The target is a polymerase nucleotidyl transferase domain-containing protein.

Target sequence: MDPRASIRPVLDRMVQRLADEYAPERIVLFGSHAAGTADADSDIDLLIVKDTSERFLDRWTTVQRLLTGLHFSIPVETLHFSIPVETIVLTPTEVETRIESGDAFLHTILDQGEILYES

Starting minibinder sequence: PRFVRFEVTVYHDGRRLRFSAEVEVERIREAFDRFLEQVQEFLAKRYGDDELLRIRFRPIEVN

The predicted pose of the binder on its target:
Amino acid sequence: MDPRASIRPVLDRMVQRLADEYAPERIVLFGSHAAGTADADSDIDLLIVKDTSERFLDRWTTVQRLLTGLHFSIPVETLHFSIPVETIVLTPTEVETRIESGDAFLHTILDQGEILYES
Amino acid sequence: PRFVRFEVTVYHDGRRLRFSAEVEVERIREAFDRFLEQVQEFLAKRYGDDELLRIRFRPIEVN
Repeated sequence: MDPRASIRPVLDRMVQRLADEYAPERIVLFGSHAAGTADADSDIDLLIVKDTSERFLDRWTTVQRLLTGLHFSIPVETLHFSIPVETIVLTPTEVETRIESGDAFLHTILDQGEILYES
Repeated sequence: PRFVRFEVTVYHDGRRLRFSAEVEVERIREAFDRFLEQVQEFLAKRYGDDELLRIRFRPIEVN
């Protein structure tokens, strides 16, 4: 990605795809992009809250397939392949449990992250 | 022919694991699925299915 280009169009597309095809309860942007300290090499970091019975790694695989668009009718050449992406998919119960146990990482995401989508 | 490199970096316990594959754009869909399956299988064997891992994915167009 050109360092001067905004990631917002890519982010909006990712959020719309997840909202339409995965229907999570919430999507939260965290990390350097949420803090306003991102540079050209920074990841897009997303916490996705979804009530699901899938195991953790299956959730990750499901989301990666949706975000790349390779399994939909979107032409490959319209994808933004150079932006690193981190996704974490937790259930509402897992979020509650981690907050109750004092998980500082998750607390920071929920306190300082940017809510991009909430069903 | 054009190529894409898939990179996955996994962070756990202060350590990093990196996986990569380089694939032709024409076959990118099947190659992507195979790559994800291989990574997932390795991680499941090493950490189990329920371990929370921080996983970064990066596709890079190679020209």

All structures and binding outcomes here are computed predictions, and none comes from an experiment.

## Round 1: Positions 44, 52 and 54

What happens when the binder takes isoleucine in place of Ala44, valine in place of Leu52 and glycine in place of Arg54? On the target, Ala44 grazes Leu57, Leu52 rests against Phe56 and Arg98, and Arg54 lies on Phe105 while forming a salt bridge with Glu86.

Result: The variant ranks far lower, so the starting design remains the reference, the best so far. No reliable pose emerges to explain why, though glycine cannot supply arginine's charge or packing.

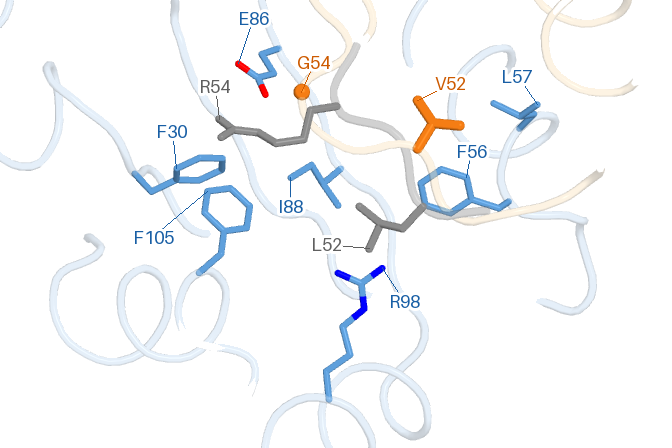
Glycine in place of Arg54 and valine in place of Leu52, with old side chains gray, new ones orange and target residues, including Phe56, Glu86, Arg98 and Phe105, blue. Here and below, any dashes link polar atoms that lie close in one sampled model; the text follows the consensus of the predictions, so the two can differ.

## Round 2: Positions 52 and 54

How about lysine in place of Leu52 and alanine in place of Arg54? Again, the leucine meets target Phe56 and Arg98, and the arginine meets Glu86 and Phe105.

Result: This pair is predicted to weaken binding greatly. Lys52 only brushes target Arg98, and Ala54 hardly reaches Glu86. Losing a salt bridge and bringing like charges together may both contribute.

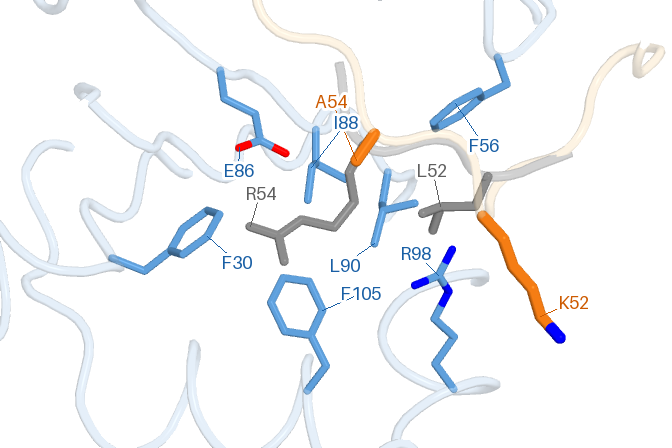
Alanine in place of Arg54 and lysine in place of Leu52, with target Phe56, Glu86, Arg98 and Phe105.

## Round 3: Positions 36, 49 and 53

What follows from phenylalanine in place of Leu36, glutamate in place of Asp49 and glutamine in place of Leu53? The binder's helix sets Leu36 against target Trp60, Thr61 and Gln64. In its loop, Asp49 pairs with target Arg55, and Leu53 skims Phe56 and Leu57.

Result: By the model, binding is far less likely. The binder cannot be placed with confidence, so crowding by the larger ring is only a guess.

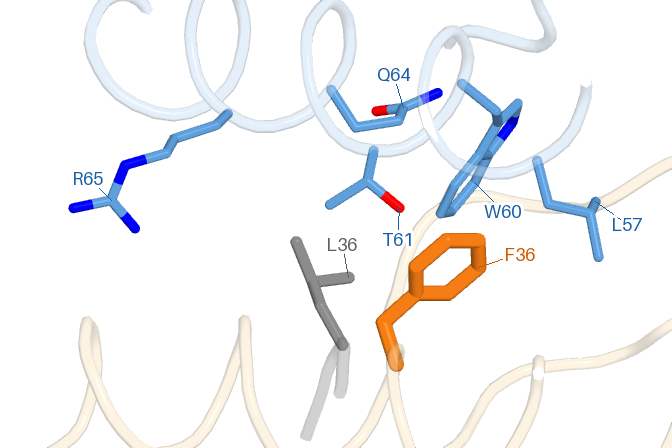
Phenylalanine in place of Leu36, with target Trp60, Thr61 and Gln64.

## Round 4: Positions 33, 44 and 54

Binder Asp33 and Arg54 form salt bridges with target Arg65 and Glu86, while Ala44 grazes Leu57. What comes of leucine in place of Asp33, methionine in place of Ala44 and phenylalanine in place of Arg54?

Result: These edits are expected to reduce affinity sharply. There is no dependable pose, but hydrophobic side chains cannot keep either salt bridge, a plausible cost.

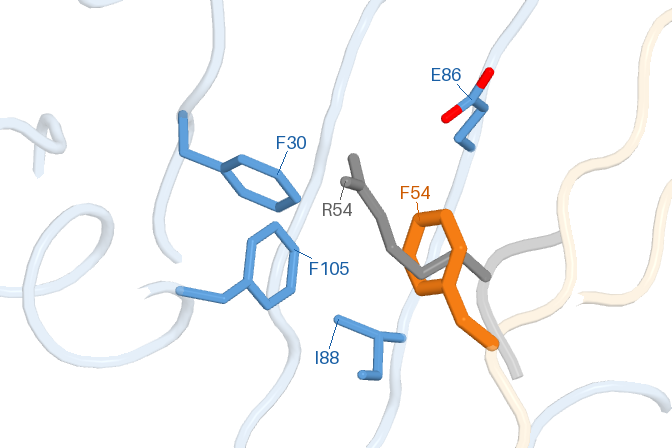
Phenylalanine in place of Arg54, with target Phe30, Glu86, Ile88 and Phe105.

## Round 5: Positions 28 and 61

How does the binder fare with valine in place of Ile28 and phenylalanine in place of Glu61? Ile28, in the helix, touches target Leu70 and Val76. Glu61, on the third strand, has no steady partner.

Result: The design ranks higher and becomes the reference, carrying both edits forward. Val28 and Phe61 both meet target Phe72, and binder Pro59 switches to it from target Phe81. A hydrophobic cluster around that ring probably helps, although neither edit can be credited alone.

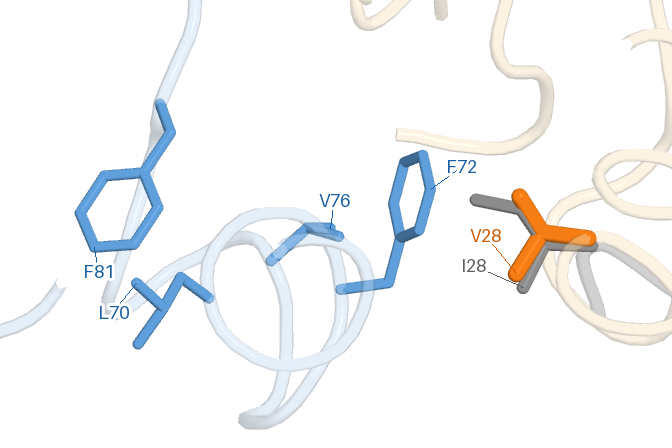
Valine in place of Ile28, with target Leu70, Phe72, Val76 and Phe81.

## Round 6: Positions 33, 44 and 57

What about asparagine in place of Asp33, glutamine in place of Ala44 and aspartate in place of Phe57? On the target, Asp33 pairs with Arg65, Ala44 brushes Leu57, and the binder's Phe57 leans on His71 while sharing a backbone hydrogen bond with Val85.

Result: Much weaker binding is predicted. Asp57 keeps the backbone bond and Gln44 reaches target Leu57, but the ring's packing and the salt bridge from position 33 vanish. The backbone bond alone seems insufficient to make up for them.

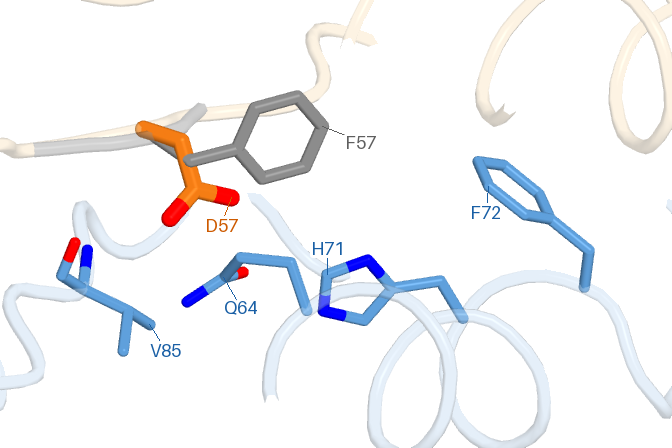
Aspartate in place of Phe57, with target Gln64, His71, Phe72 and Val85.

## Round 7: Positions 40 and 51

Binder Gln40 lies against target Leu57 and hydrogen-bonds to Asp58, while Glu51 just reaches Phe56. What do valine in place of Gln40 and glutamine in place of Glu51 do?

Result: The variant ranks about level with the reference, which stays. Val40 gives up the hydrogen bond and touches target Leu57 and Trp60, while binder Val39 leaves Trp60. Gains and losses may cancel.

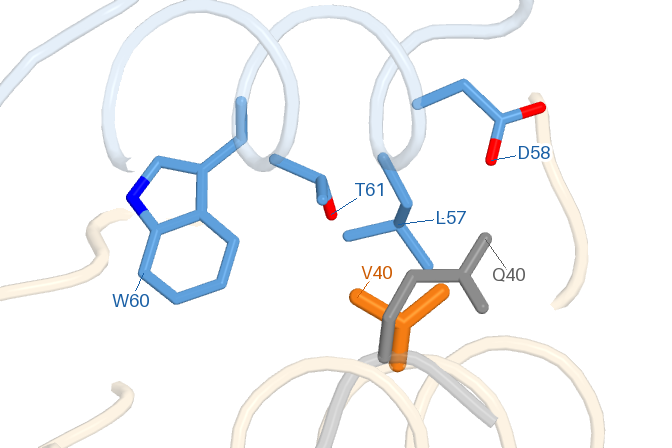
Valine in place of Gln40, with target Leu57, Asp58 and Trp60.

## Round 8: Positions 1, 32 and 33

What would you expect from glycine in place of Pro1, tyrosine in place of Phe32 and asparagine in place of Asp33? Pro1 has no lasting contact, Phe32 sits against target Gln64, Thr68 and Phe72, and Asp33 pairs with Arg65.

Result: The edits are predicted to diminish binding. Gly1 stays free, and Tyr32 keeps the packing and adds hydrogen bonds to target Gln64. Asn33 loses the salt bridge, which may outweigh that gain.

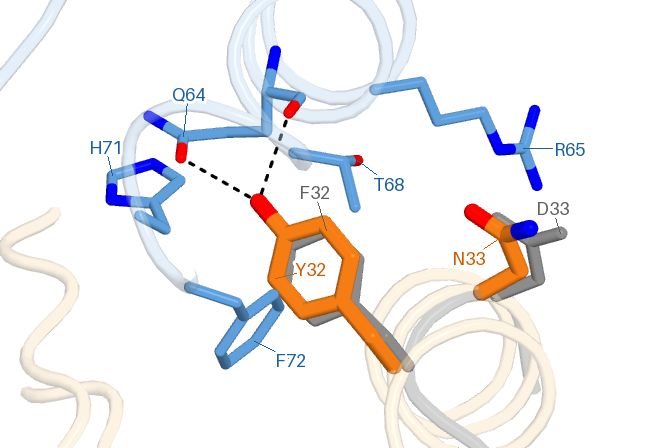
Tyrosine in place of Phe32 and asparagine in place of Asp33, with target Gln64, Arg65, Thr68 and Phe72.

## Round 9: Positions 32, 43 and 54

Where do leucine in place of Phe32, histidine in place of Leu43 and glycine in place of Arg54 lead? On the target, Phe32 covers Gln64, Thr68 and Phe72, Leu43 touches Leu57, and Arg54 engages Glu86 and Phe105.

Result: The design is far less likely to bind, by the model, and its pose is too uncertain to read. Losing Arg54 is again a suspect, though never the only one.

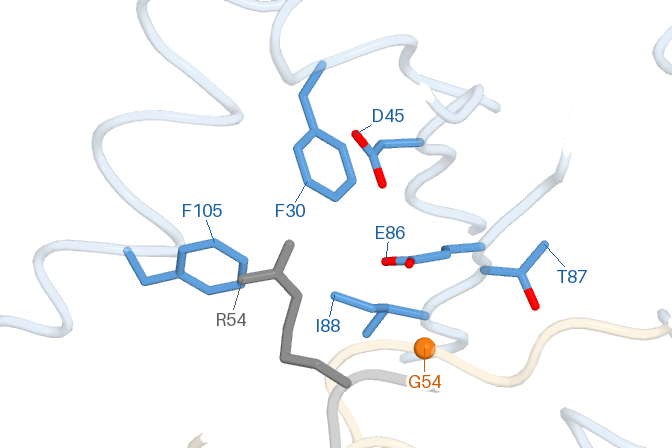
Glycine in place of Arg54, with target Glu86, Ile88 and Phe105.

## Round 10: Positions 54 and 56

Binder Arg54 pairs with target Glu86 and lies on Phe105, while binder Arg56 pairs with Asp43 and lies on Pro84. What changes with isoleucine in place of Arg54 and lysine in place of Arg56?

Result: A large reduction in affinity is expected. Lys56 preserves the bridge to target Asp43, whereas Ile54 touches Glu86 without a charge and misses Phe105. That suggests position 54 is the costlier edit.

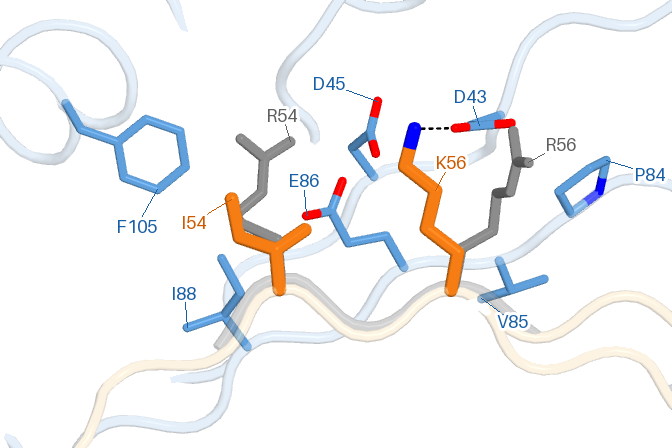
Lysine in place of Arg56 and isoleucine in place of Arg54, with target Asp43, Pro84, Glu86 and Phe105.

## Round 11: Positions 43 and 49

How do phenylalanine in place of Leu43 and glutamate in place of Asp49 compare with the reference? Leu43 rests on target Leu57, and Asp49 forms a salt bridge with Arg55.

Result: The pair ranks far lower. Phe43 scarcely meets target Leu57, and Glu49 loses the salt bridge, though it bonds to the backbone of target Phe56. Both edits keep their chemical class, so size and shape may be the trouble.

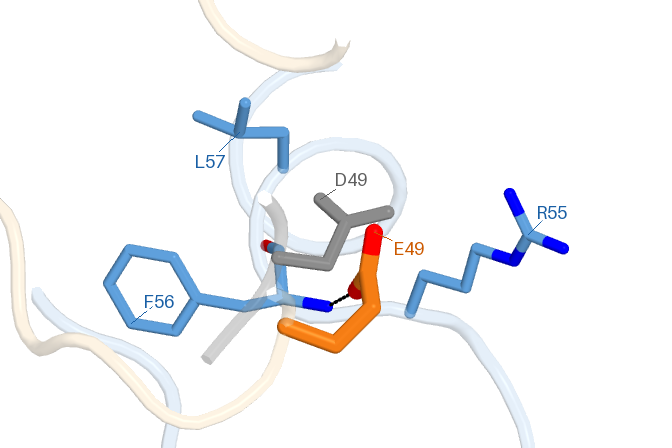
Glutamate in place of Asp49, with target Arg55, Phe56 and Leu57.

## Round 12: Positions 29 and 59

Binder Arg29 skims target Gly69, Phe72 and Ser73, and Pro59 nestles against His71 and Phe72. What happens with aspartate in place of Arg29 and arginine in place of Pro59?

Result: Binding is predicted to weaken. Asp29 finds no steady partner, and Arg59 trades proline's packing for backbone hydrogen bonds with target Ser82. Binder Phe6 and Phe32 also leave target Phe72, suggesting that the cluster loosens.

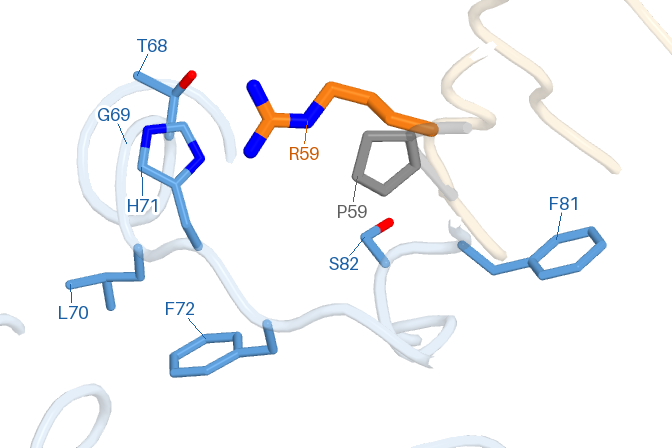
Arginine in place of Pro59, with target His71, Phe72 and Ser82.

## Round 13: Positions 51 and 52

What do tyrosine in place of Glu51 and aspartate in place of Leu52 do to the binder's loop? Glu51 grazes target Phe56, and Leu52 lies against Phe56 and Arg98.

Result: Predicted binding is essentially unchanged, and the reference stands. Tyr51 meets target Phe56 and hydrogen-bonds to Glu94, while Asp52 forms a salt bridge with Arg98. These contacts seem to make up for the missing leucine.

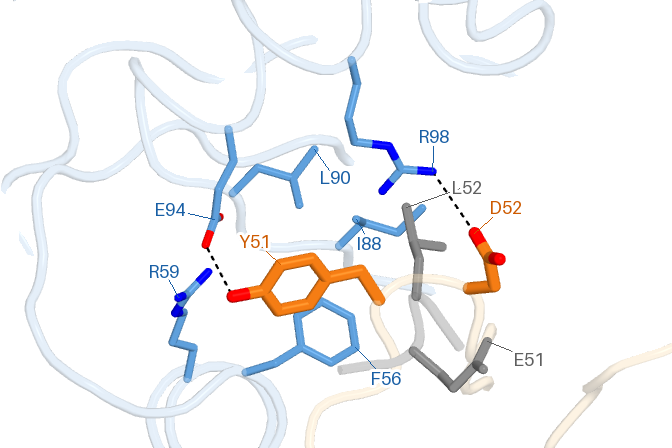
Tyrosine in place of Glu51 and aspartate in place of Leu52, with target Phe56, Glu94 and Arg98.

## Round 14: Positions 6 and 61

The binder's Phe6 and Phe61 both press against target Phe72. What comes of threonine in place of Phe6 and tyrosine in place of Phe61?

Result: Together they are predicted to diminish binding greatly. Thr6 has no stable contact, Tyr61 only brushes target Ser82, and binder Pro59 also loses Phe72. The likely cause is the breakup of the hydrophobic cluster.

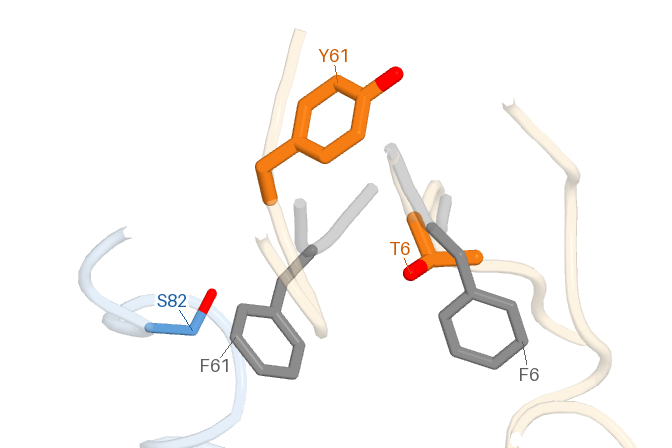
Tyrosine in place of Phe61 and threonine in place of Phe6, with target Ser82 and the old binder laid onto the new pose.

## Round 15: Positions 33, 55 and 59

What about tyrosine in place of Asp33, threonine in place of Ile55 and valine in place of Pro59? On the target, Asp33 pairs with Arg65, Ile55 touches Trp60, and Pro59 meets His71 and Phe72.

Result: The variant ranks lower. Val59 keeps proline's partners and bonds through its backbone to target Ser82. Tyr33 lies on Arg65 without a salt bridge, and Thr55 adds a hydrogen bond to Trp60. The lost charge, or a more polar neighbour for that tryptophan, could be responsible.

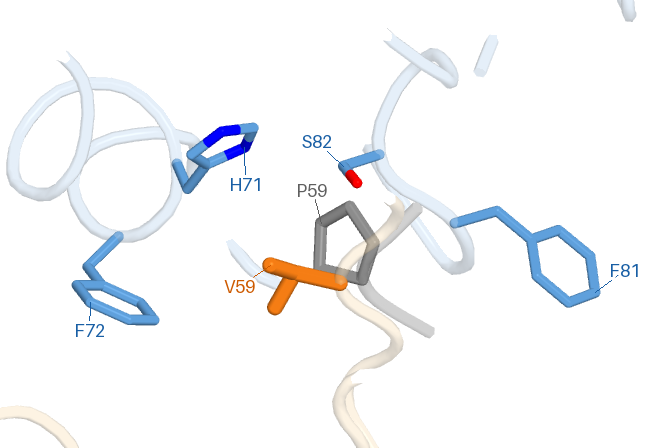
Valine in place of Pro59, with target His71, Phe72 and Ser82.

## Round 16: Positions 40, 51 and 55

What if valine in place of Gln40 and glutamine in place of Glu51 come with leucine in place of Ile55? On the target, Gln40 contacts Leu57 and Asp58, Glu51 skims Phe56, and Ile55 rests on Trp60.

Result: The combination is expected to enhance affinity, and all three edits enter the reference. Val40 and Leu55 each touch target Leu57 and Trp60, while Gln51 meets Phe56 and hydrogen-bonds to Glu94. Binder Asp49 exchanges its salt bridge for hydrogen bonds to the target's backbone. Since the other two edits are neutral in round 7, leucine makes the difference in this setting, probably by fitting the hydrophobic patch better.

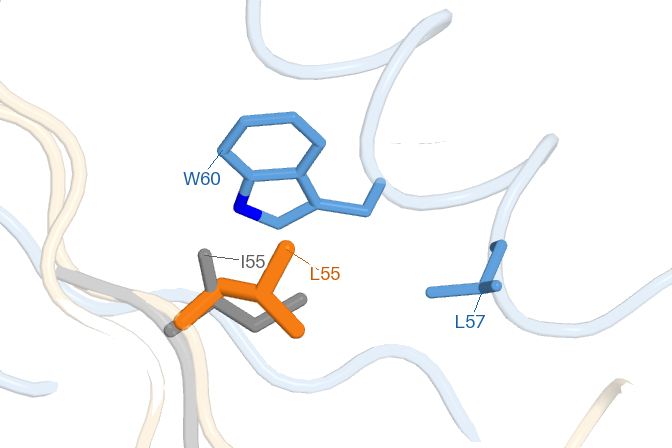
Leucine in place of Ile55, with target Leu57 and Trp60.

## Round 17: Positions 29 and 44

Binder Arg29 now has no steady partner, and Ala44 grazes target Leu57. What follows from methionine in place of Arg29 and glutamate in place of Ala44?

Result: By the model, binding is about as likely as before, so the reference is kept. Met29 reaches target Thr68, and Glu44 lies on Leu57 and forms a salt bridge with Arg55. The added contacts do not explain the tie.

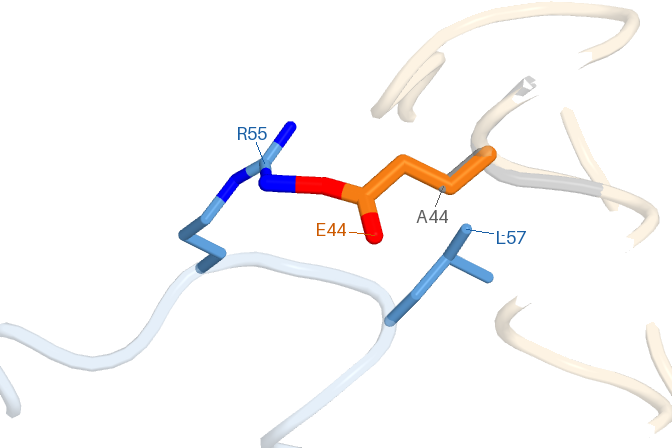
Glutamate in place of Ala44, with target Arg55 and Leu57.

## What the target wants

The best design comes from round 16: PRFVRFEVTVYHDGRRLRFSAEVEVERVREAFDRFLEQVVEFLAKRYGDDQLLRLRFRPIFVN

It carries Val28, Val40, Gln51, Leu55 and Phe61, ranks far higher than the start and has a confidently predicted interface.

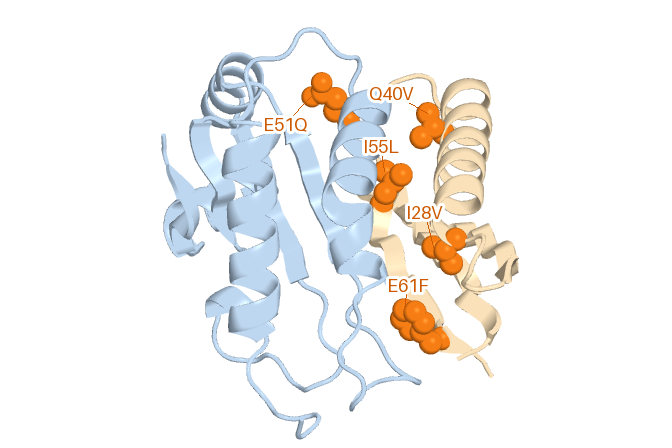
The final complex, with the target pale blue, the binder pale orange and side chains that differ from the start as orange spheres.

The predictions favor hydrophobic cover for two target patches. Target Phe72 is surrounded by binder Val4, Phe6, Val28, Phe32, Phe57, Pro59 and Phe61. The patch at target Leu57 and Trp60 suits aliphatic side chains: binder Leu36, Val40, Leu43 and Leu55.

Around these, they favor matched charges, with binder Asp33, Arg54 and Arg56 facing target Arg65, Glu86 and Asp43. Binder Asp49 bonds to the backbone of target Phe56 and Leu57, and the third strand pairs with target Val85. Binder positions 29, 44, 51 and 52 tolerate some changes.

They disfavor designs that lose the binder's Arg54 or Asp33, put polar groups into the cluster around target Phe72, or enlarge binder Leu36 or Leu43 along with Asp49. These lessons are inferred from combined edits, and extra contacts alone do not ensure stronger predicted binding.